Researcher: The target is a DUF7673 domain-containing protein from Pseudomonas: MAKGVKPAPLREIDIDDDVLSCLNQLVAAAISGTQSAEPVAAFLMAWHDAERHGGFDFSELPRMQPAARQAAVKLFGWLSENPVTPGDLGLDIIFQAIGTRWAY

The starting nanobody, numbered sequentially along its chain, is: EVQLVESGGGLVQPGGSLRLSCAASGFTFSRANMAWFRQAPGKEREFVAESNILRINIYGASVVGRFTMSRDDSKNTVYLQMNSLRAEDTAVYYCAAQGILGGSRGYQYWGQGTLVTVSS

Modelled complex:
């Protein structure tokens, strides 16, 4: 057994199901790699690591499908009250995969 | 107390299959990220698969297409179906869990591991 490491207790998610659904929609779109998901990937990457991937240009919103725009707005609103990163949600691995897929 | 107990390891021939299980307790399983990692002797621990809170599975490049992770929230259990096994899949396989919110990062809880040996 490794000694000297005491991990923090697991904690429940404090994120309601409709925000989780919005996040799922956006992440699934970004992972799919379809060209229409490019602005969704940019939105997510700006949240994840804007220093590396740049900020999100709001003039890109019309390029998102309507459902994706609504999910992005819901997520952004939730983030205004819950200032967390994707890493805080345990999503670093899948967000790194998105960044790799869209790196140009 | 968080507990993760792996089972299903063993000796298998190249090209064969195994299914690993990890029974979890001590946390809200449905709201946790769950993963499999492996470590071969003399190598760094390698990411194998993750089933995150979004129920989107991610696989390591060395296993994609051959391994399938699944989870059963009603049994607090994750599985790793390993097909088309190769000698290089020989490793101790670890189940890992991560809570979210509350400042945790990375996988903090680990099982004891189950040995998978792929050899003729």
């Amino acid at each position: 057994m490794a000694k000297g490491v005491k991990p923090a207790p697991l904690r429940e998610i404090d994120i309601d199901d409709d925000v989780l659904s919005c996040l799922n929609q956006l992440v699934a779109a970004a992972i799919s790699g379809t060209q229409s998901a490019e602005p969704v990937a940019a939105f997510l990457m700006a949240w994840h690591d804007a220093e590396r991937h740049g900020g999100f240009d709001f003039s890109e919103l019309p390029r998102m499908q309507p459902a994706a725009r609504q999910a992005a707005v819901k997520l952004f609103g939730w983030l205004s009250e819950n200032p967390v990163t994707p890493g805080d949600l345990g999503l670093d691995i899948i967000f790194q995969a998105i960044g790799t897929r869209w790196a140009y | 107390e968080v507990q993760l107990v792996e089972s299903g390891g063993g000796l298998v021939q190249p090209g064969g299959s195994l299914r690993l299980s990890c029974a979890a307790s001590g946390f809200t399983f449905s709201r946790a990220n769950m993963a499999w990692f492996r470590q071969a002797p003399g190598k760094e621990r390698e990411f194998v698969a993750e089933s995150n809170i979004l129920r989107i599975n991610i696989y390591g490049a060395s296993v994609v297409g051959r391994f399938t992770m699944s989870r059963d929230d009603s049994k607090n259990t994750v599985y790793l179906q390993m097909n088309s096994l190769r000698a290089e899949d020989t490793a101790v396989y670890y189940c890992a869990a991560q809570g979210i919110l509350g400042g945790s990062r990375g996988y903090q809880y680990w099982g004891q591991g189950t040995l998978v040996t792929v050899s003729s």

Modeller: All structures and effects here come from computation, not experiment.

Researcher: What happens with L to A at position 54, L to F at 101 and S to W at 104?

Modeller: The modelled interface deteriorates sharply, leaving no reliable pose. Originally, the binder's L54 in CDR2 packs against target helix residues L20, L23, N24, V27 and L91, and L101 in CDR3 touches target I13. Alanine probably underfills the first site, while the aromatics may crowd CDR3.

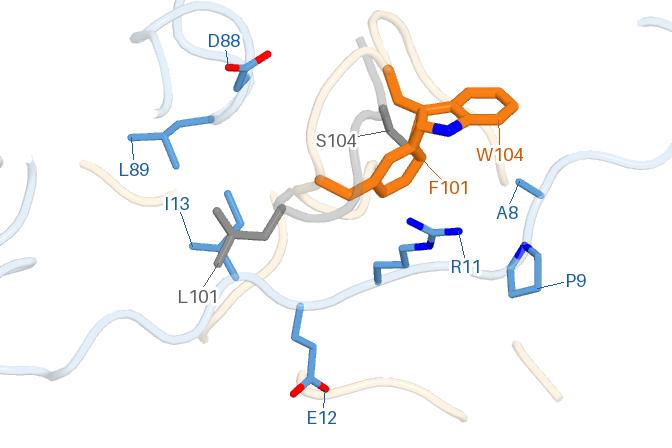
L to F at 101 and S to W at 104 near target I13 and D88, with old side chains gray, new ones orange and target residues blue. Dashes in these pictures mark polar contacts in a single prediction; the description keeps to bonds found in a majority of the models.

Researcher: What about N to H at position 52 with Q to R at 108?

Modeller: This is a poorer predicted binder. In the starting design, N52 rests on target L91 and Q108 on target P7. Both replacements are larger and may fit badly, but the variant's placement is too uncertain to tell.

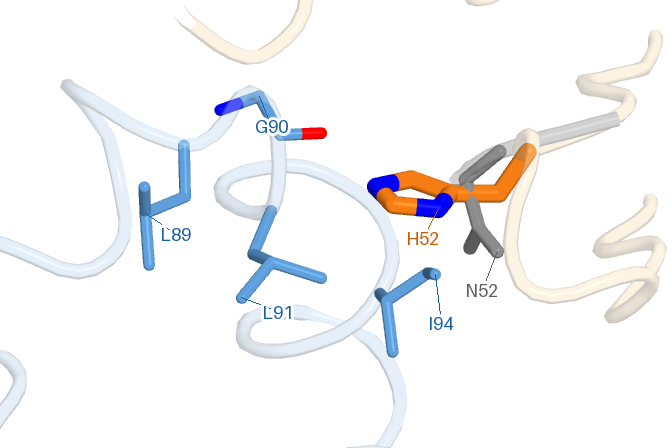
N to H at 52 near target G90 and L91.

Researcher: And L to K at position 101 with R to G at 105, both in CDR3?

Modeller: Predicted affinity is higher, and this becomes the baseline. The contacts don't explain it. K101 gives up leucine's contact with target I13 and backbone hydrogen bond to D88, and lies against the similarly charged R11. Glycine at 105 loses a salt bridge to target D88.

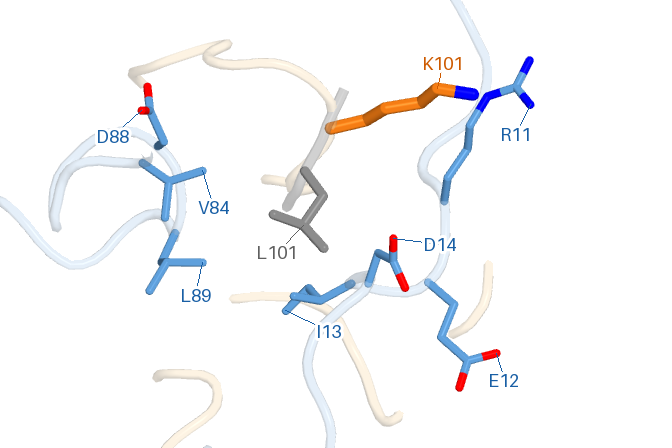
L to K at 101 near target R11, I13 and D88.

Researcher: Suppose we make G to K at position 99 and K back to L at 101?

Modeller: The pair is predicted to be harmless but no help, so the baseline stays. Position 101 moves from target R11 to E12, and K99 finds no stable partner. Relief from charge repulsion may be offset elsewhere, as the binder's F27 leaves target L10 and its N33 loses a hydrogen bond to target L89.

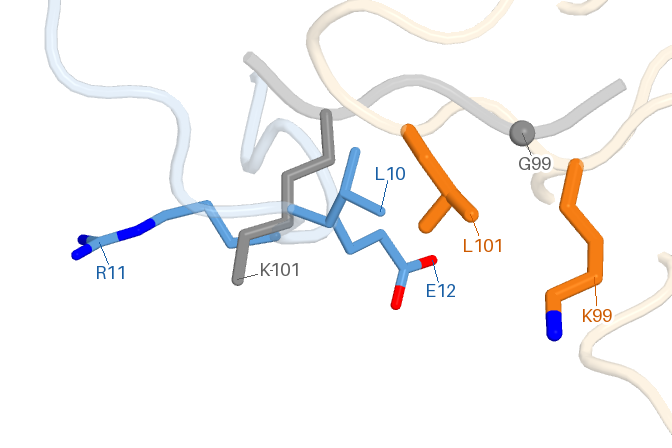
G to K at 99 and K to L at 101 near target L10, R11 and E12.

Researcher: How do F to W at position 27 and I to V at 56 fare?

Modeller: They underperform badly in silico, with no dependable pose. In the baseline, F27 in CDR1 meets target L10, and I56 in CDR2 covers target V27, A28 and I94. Tryptophan may be too bulky, but the two mutations can't be separated here.

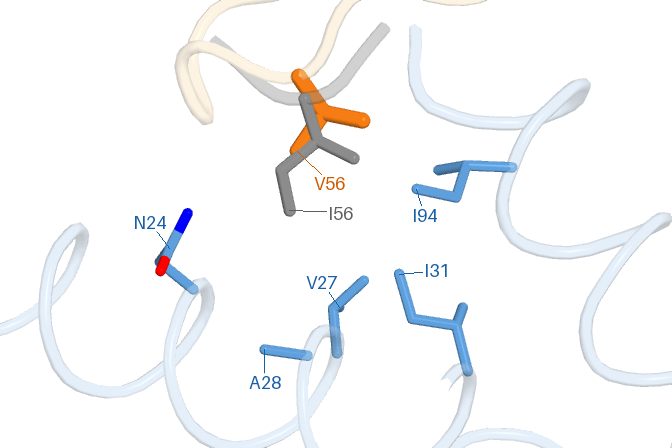
I to V at 56 near target V27, A28 and I94.

Researcher: What of I to S at position 58 with Y to R at 109?

Modeller: Predicted affinity is lower. The binder's I58 packs against target I93, which the small, polar serine only grazes. R109 keeps tyrosine's contacts with target P7, A8 and L10 and adds a hydrogen bond. CDR2 also loses contact with target L20 and A28, so thinner hydrophobic packing is a plausible cause.

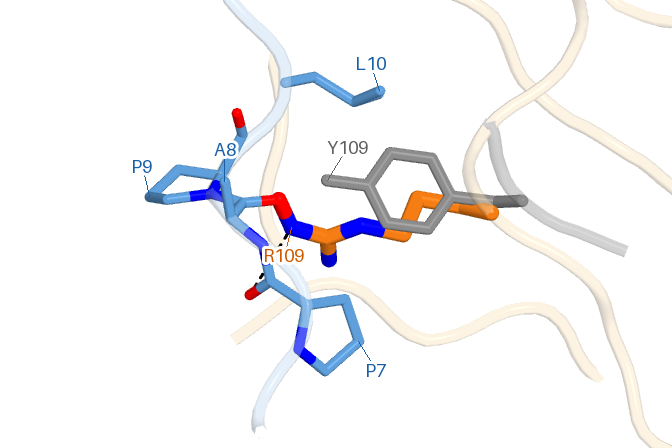
Y to R at 109 near target P7, A8 and L10.

Researcher: And N to H at position 52, this time with Y to K at 109?

Modeller: This is a much poorer predicted binder that can't be placed confidently. It replaces the asparagine against target L91 and the tyrosine lying along target P7 and L10. Both variants with H52 lack a convincing pose, hinting at limited room there, though neither isolates it.

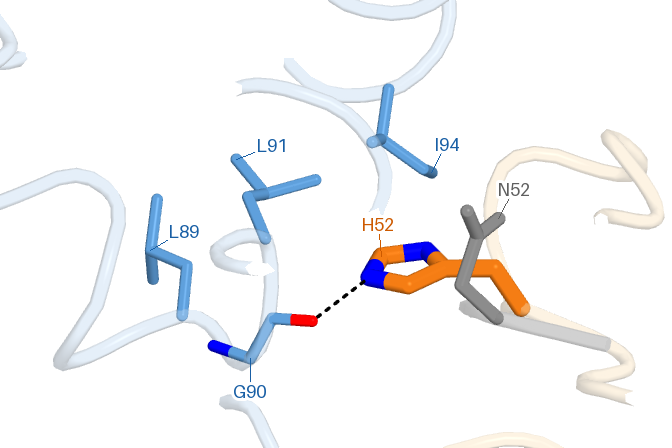
N to H at 52 beside target L89, G90 and L91.

Researcher: What about N to T at position 33, K to L at 101 and Y to F at 107?

Modeller: The modelled interface improves, and all three carry forward. T33 in CDR1 keeps a hydrogen bond to the backbone of target G90, though not L89. L101 touches target R11 without lysine's repelling charge. F107 in CDR3 settles against target I93, which tyrosine only brushes, so dropping the hydroxyl may suit that nonpolar surface. The credit can't be divided.

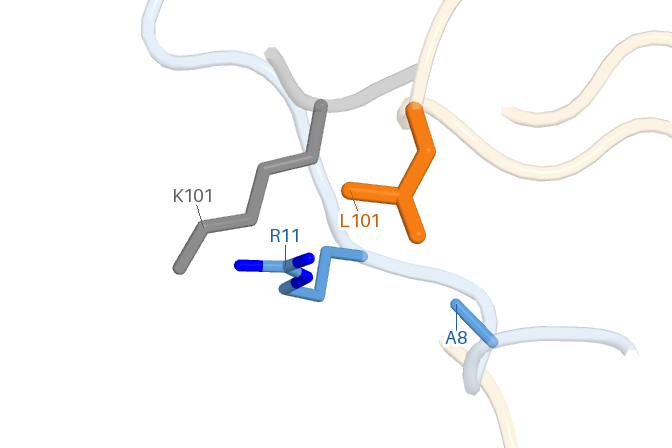
K to L at 101 near target A8 and R11, with the old binder laid onto the new pose.

Researcher: Next, A to Y at position 32, N to P at 57 and G to D at 102?

Modeller: This variant outperforms the baseline in silico and replaces it. The effect seems indirect: positions 32 and 57 make no lasting contact before or after, and 102 merely goes from skimming target D88 to skimming L10. The pose shifts, costing the binder's R31 its salt bridge to target D17. Meanwhile, L101 gains packing against target L10 and D88 and a backbone hydrogen bond with R11. Altered loop shapes may seat it better.

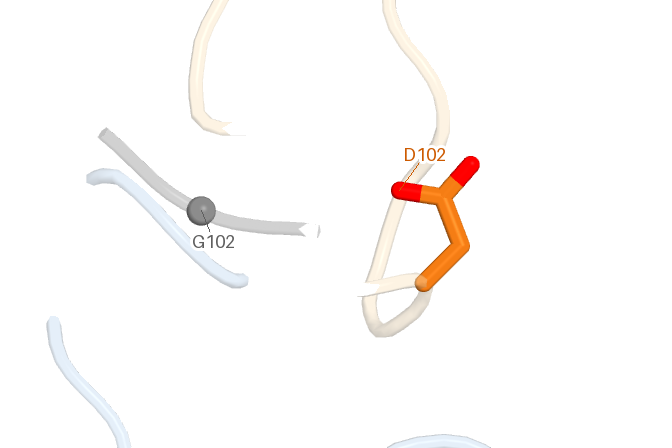
G to D at 102, with the old binder laid onto the new pose and no target residue close enough to draw.

Researcher: What do T to F at position 33 and L to S at 54 do?

Modeller: They are predicted to be very harmful, and no trustworthy pose emerges. The baseline's T33 lies against target G90, where a ring may not fit. Serine at 54 would leave target L23, V27 and L91 poorly covered, as alanine would.

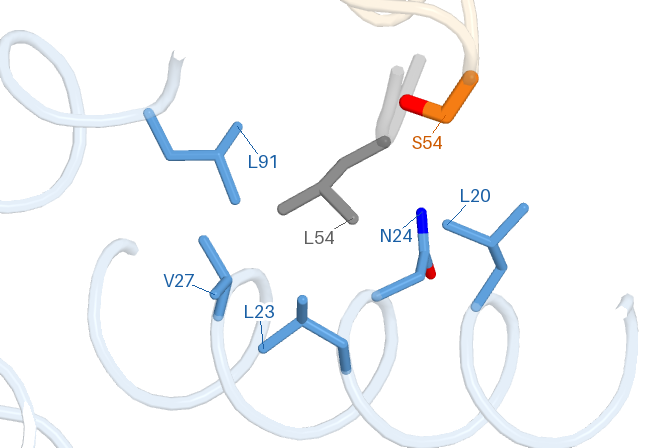
L to S at 54 near target L23, V27 and L91, with the variant laid onto the earlier pose.

Researcher: And L to I at position 54 with I to V at 56?

Modeller: This is a better predicted binder and the new baseline. I54 keeps leucine's contacts with target L23, V27 and L91 and its backbone hydrogen bond to N24. V56 still covers target N24, V27, A28 and I94, so valine there is tolerable after all. The binder's L101 also reaches target I15. With the same partners at both mutated sites, a subtly better fit is the likely explanation.

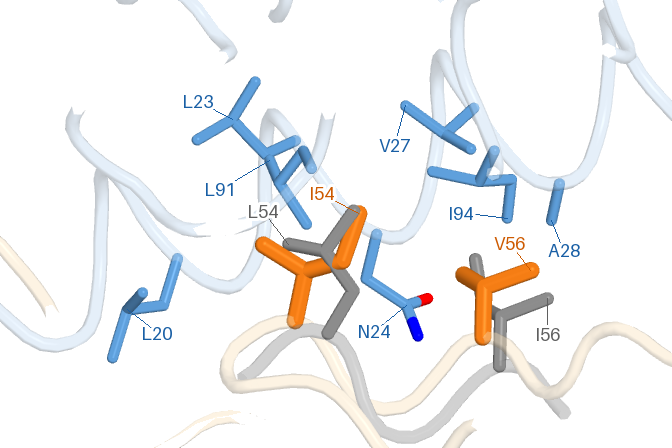
L to I at 54 and I to V at 56 near target N24, V27 and L91.

Researcher: What about I back to L at position 54, with L to I at 101?

Modeller: Predicted affinity is far lower. L54 keeps its partners, but V56 loses target N24, V27 and A28. The baseline's L101 touches target L10, I13, I15, D88 and L89, whereas isoleucine packs only against L10 and loses the backbone bond to R11. Branching nearer the backbone probably suits this site poorly.

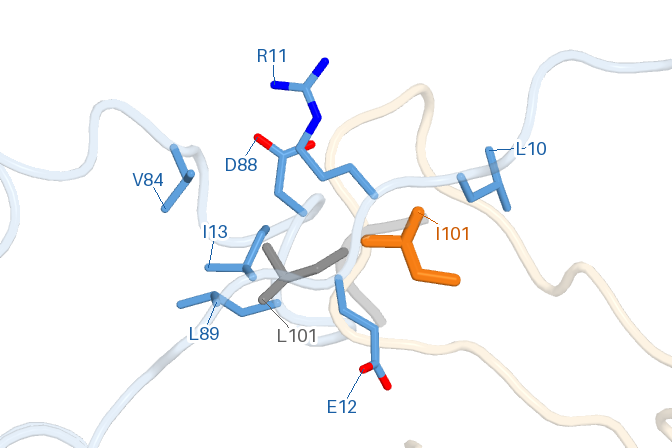
L to I at 101 near target L10, I13 and L89.

Researcher: How about I to E at position 53 and P to Y at 57?

Modeller: The variant heavily underperforms in silico, and its position on the target is uncertain. The baseline's I53 leans on target L20, an unpromising neighbour for a charge. P57 hardly touches target I94, but replacing it might loosen CDR2.

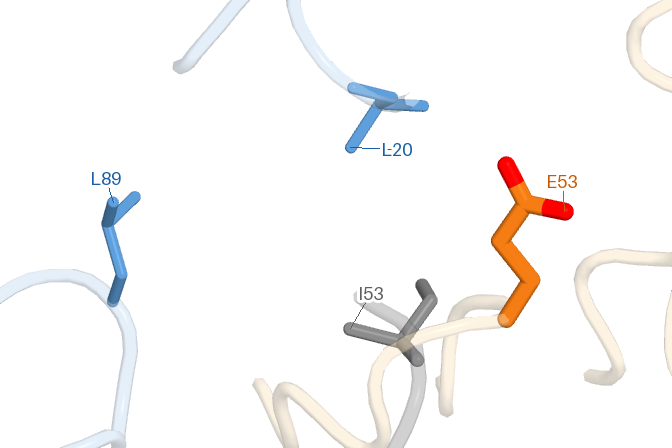
I to E at 53 near target L20 and L89.

Researcher: And I to P at position 58, L to I at 101 and F to T at 107?

Modeller: The modelled interface deteriorates greatly as the pose shifts. P58 still meets target I94, but I101 packs only against target D88, and T107 loses the ring's contact with target I93. The binder's I54 also loses its hydrogen bond to target N24. New contacts from framework F37 and F47 apparently don't compensate.

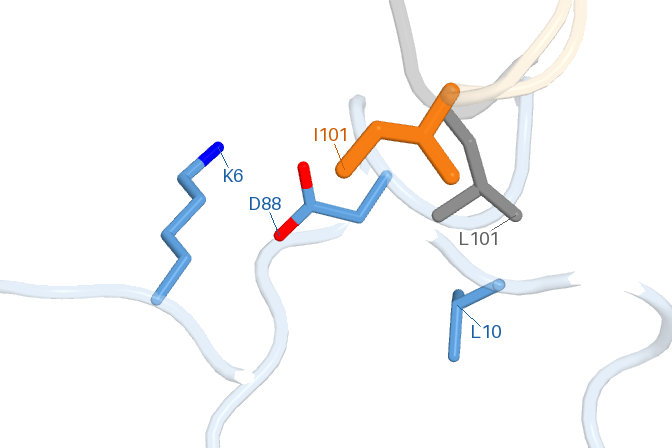
L to I at 101 near target L10 and D88, with the old binder laid onto the new pose.

Researcher: What happens with V to I at position 56 and I to A at 100?

Modeller: Together they are predicted to be harmful. I56 keeps valine's partners, while A100 trades contact with target L89 for I13 and a backbone bond to R11. In the shifted pose, L101 loses target L10, R11 and I15, suggesting that I100 helps position its neighbour.

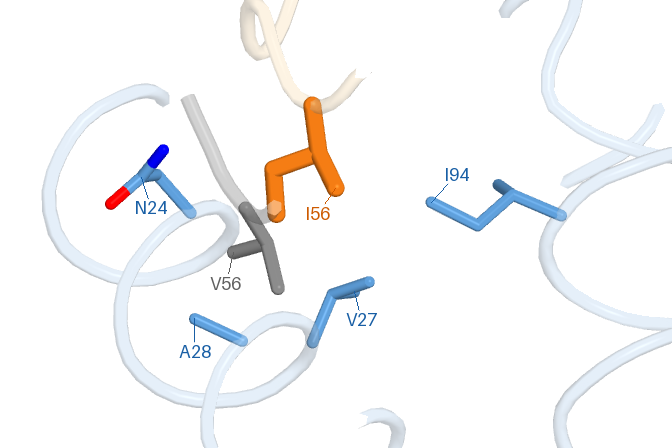
V to I at 56 near target V27, A28 and I94.

Researcher: What about R to G at position 31 with L to R at 101?

Modeller: This makes a poorer predicted binder. G31 gains a backbone bond with target L10, where arginine only skims R11 and I13. But the pose moves, R101 holds none of leucine's contacts, and the binder's I100 leaves target L89. A positive charge seems ill suited to a largely hydrophobic site beside target R11.

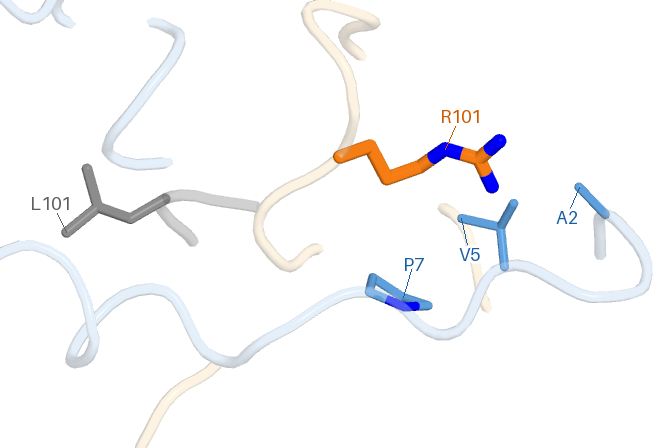
L to R at 101 near target A2, V5 and P7, with the old binder laid onto the new pose.

Researcher: Which design is best overall?

Modeller: The baseline that introduces I54 and V56. It is a far better predicted binder than the start, with a confidently modelled interface: EVQLVESGGGLVQPGGSLRLSCAASGFTFSRYTMAWFRQAPGKEREFVAESNIIRVPIYGASVVGRFTMSRDDSKNTVYLQMNSLRAEDTAVYYCAAQGILDGSGGFQYWGQGTLVTVSS

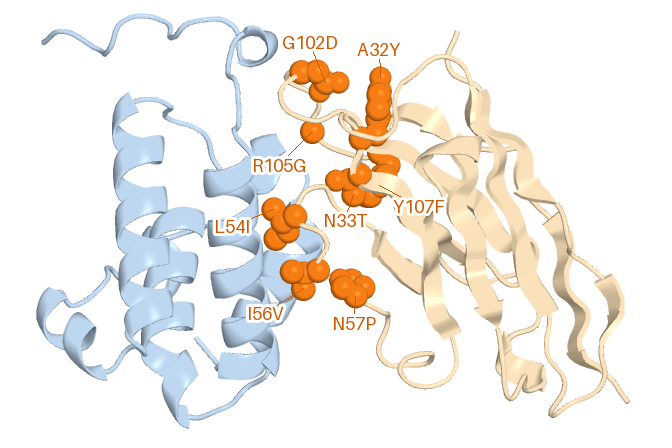
The whole final complex, with the target pale blue, the binder pale orange and side chains that differ from the start as orange spheres.

Researcher: So what does this target want from a binder?

Modeller: The predictions favor closely fitted hydrophobic side chains, supported by backbone hydrogen bonds. In CDR2, that means I53 on target L20, I54 on L23, V27 and L91, and V56 and I58 around I94. In CDR3, they favor I100 on target L89 and leucine at 101, reaching target L10, I13 and I15 while bonding to R11 and D88. The binder's F47 and F107 cover target I93, and compact, polar T33 and N52 sit by target G90 and L91. The starting salt bridges appear dispensable.

Most mutations come in groups, so the cautions are inferences. The predictions argue against small residues at 54, 58 or 100, rings at 33 or 52, a charge at 53, and isoleucine or arginine at 101 once leucine is well seated.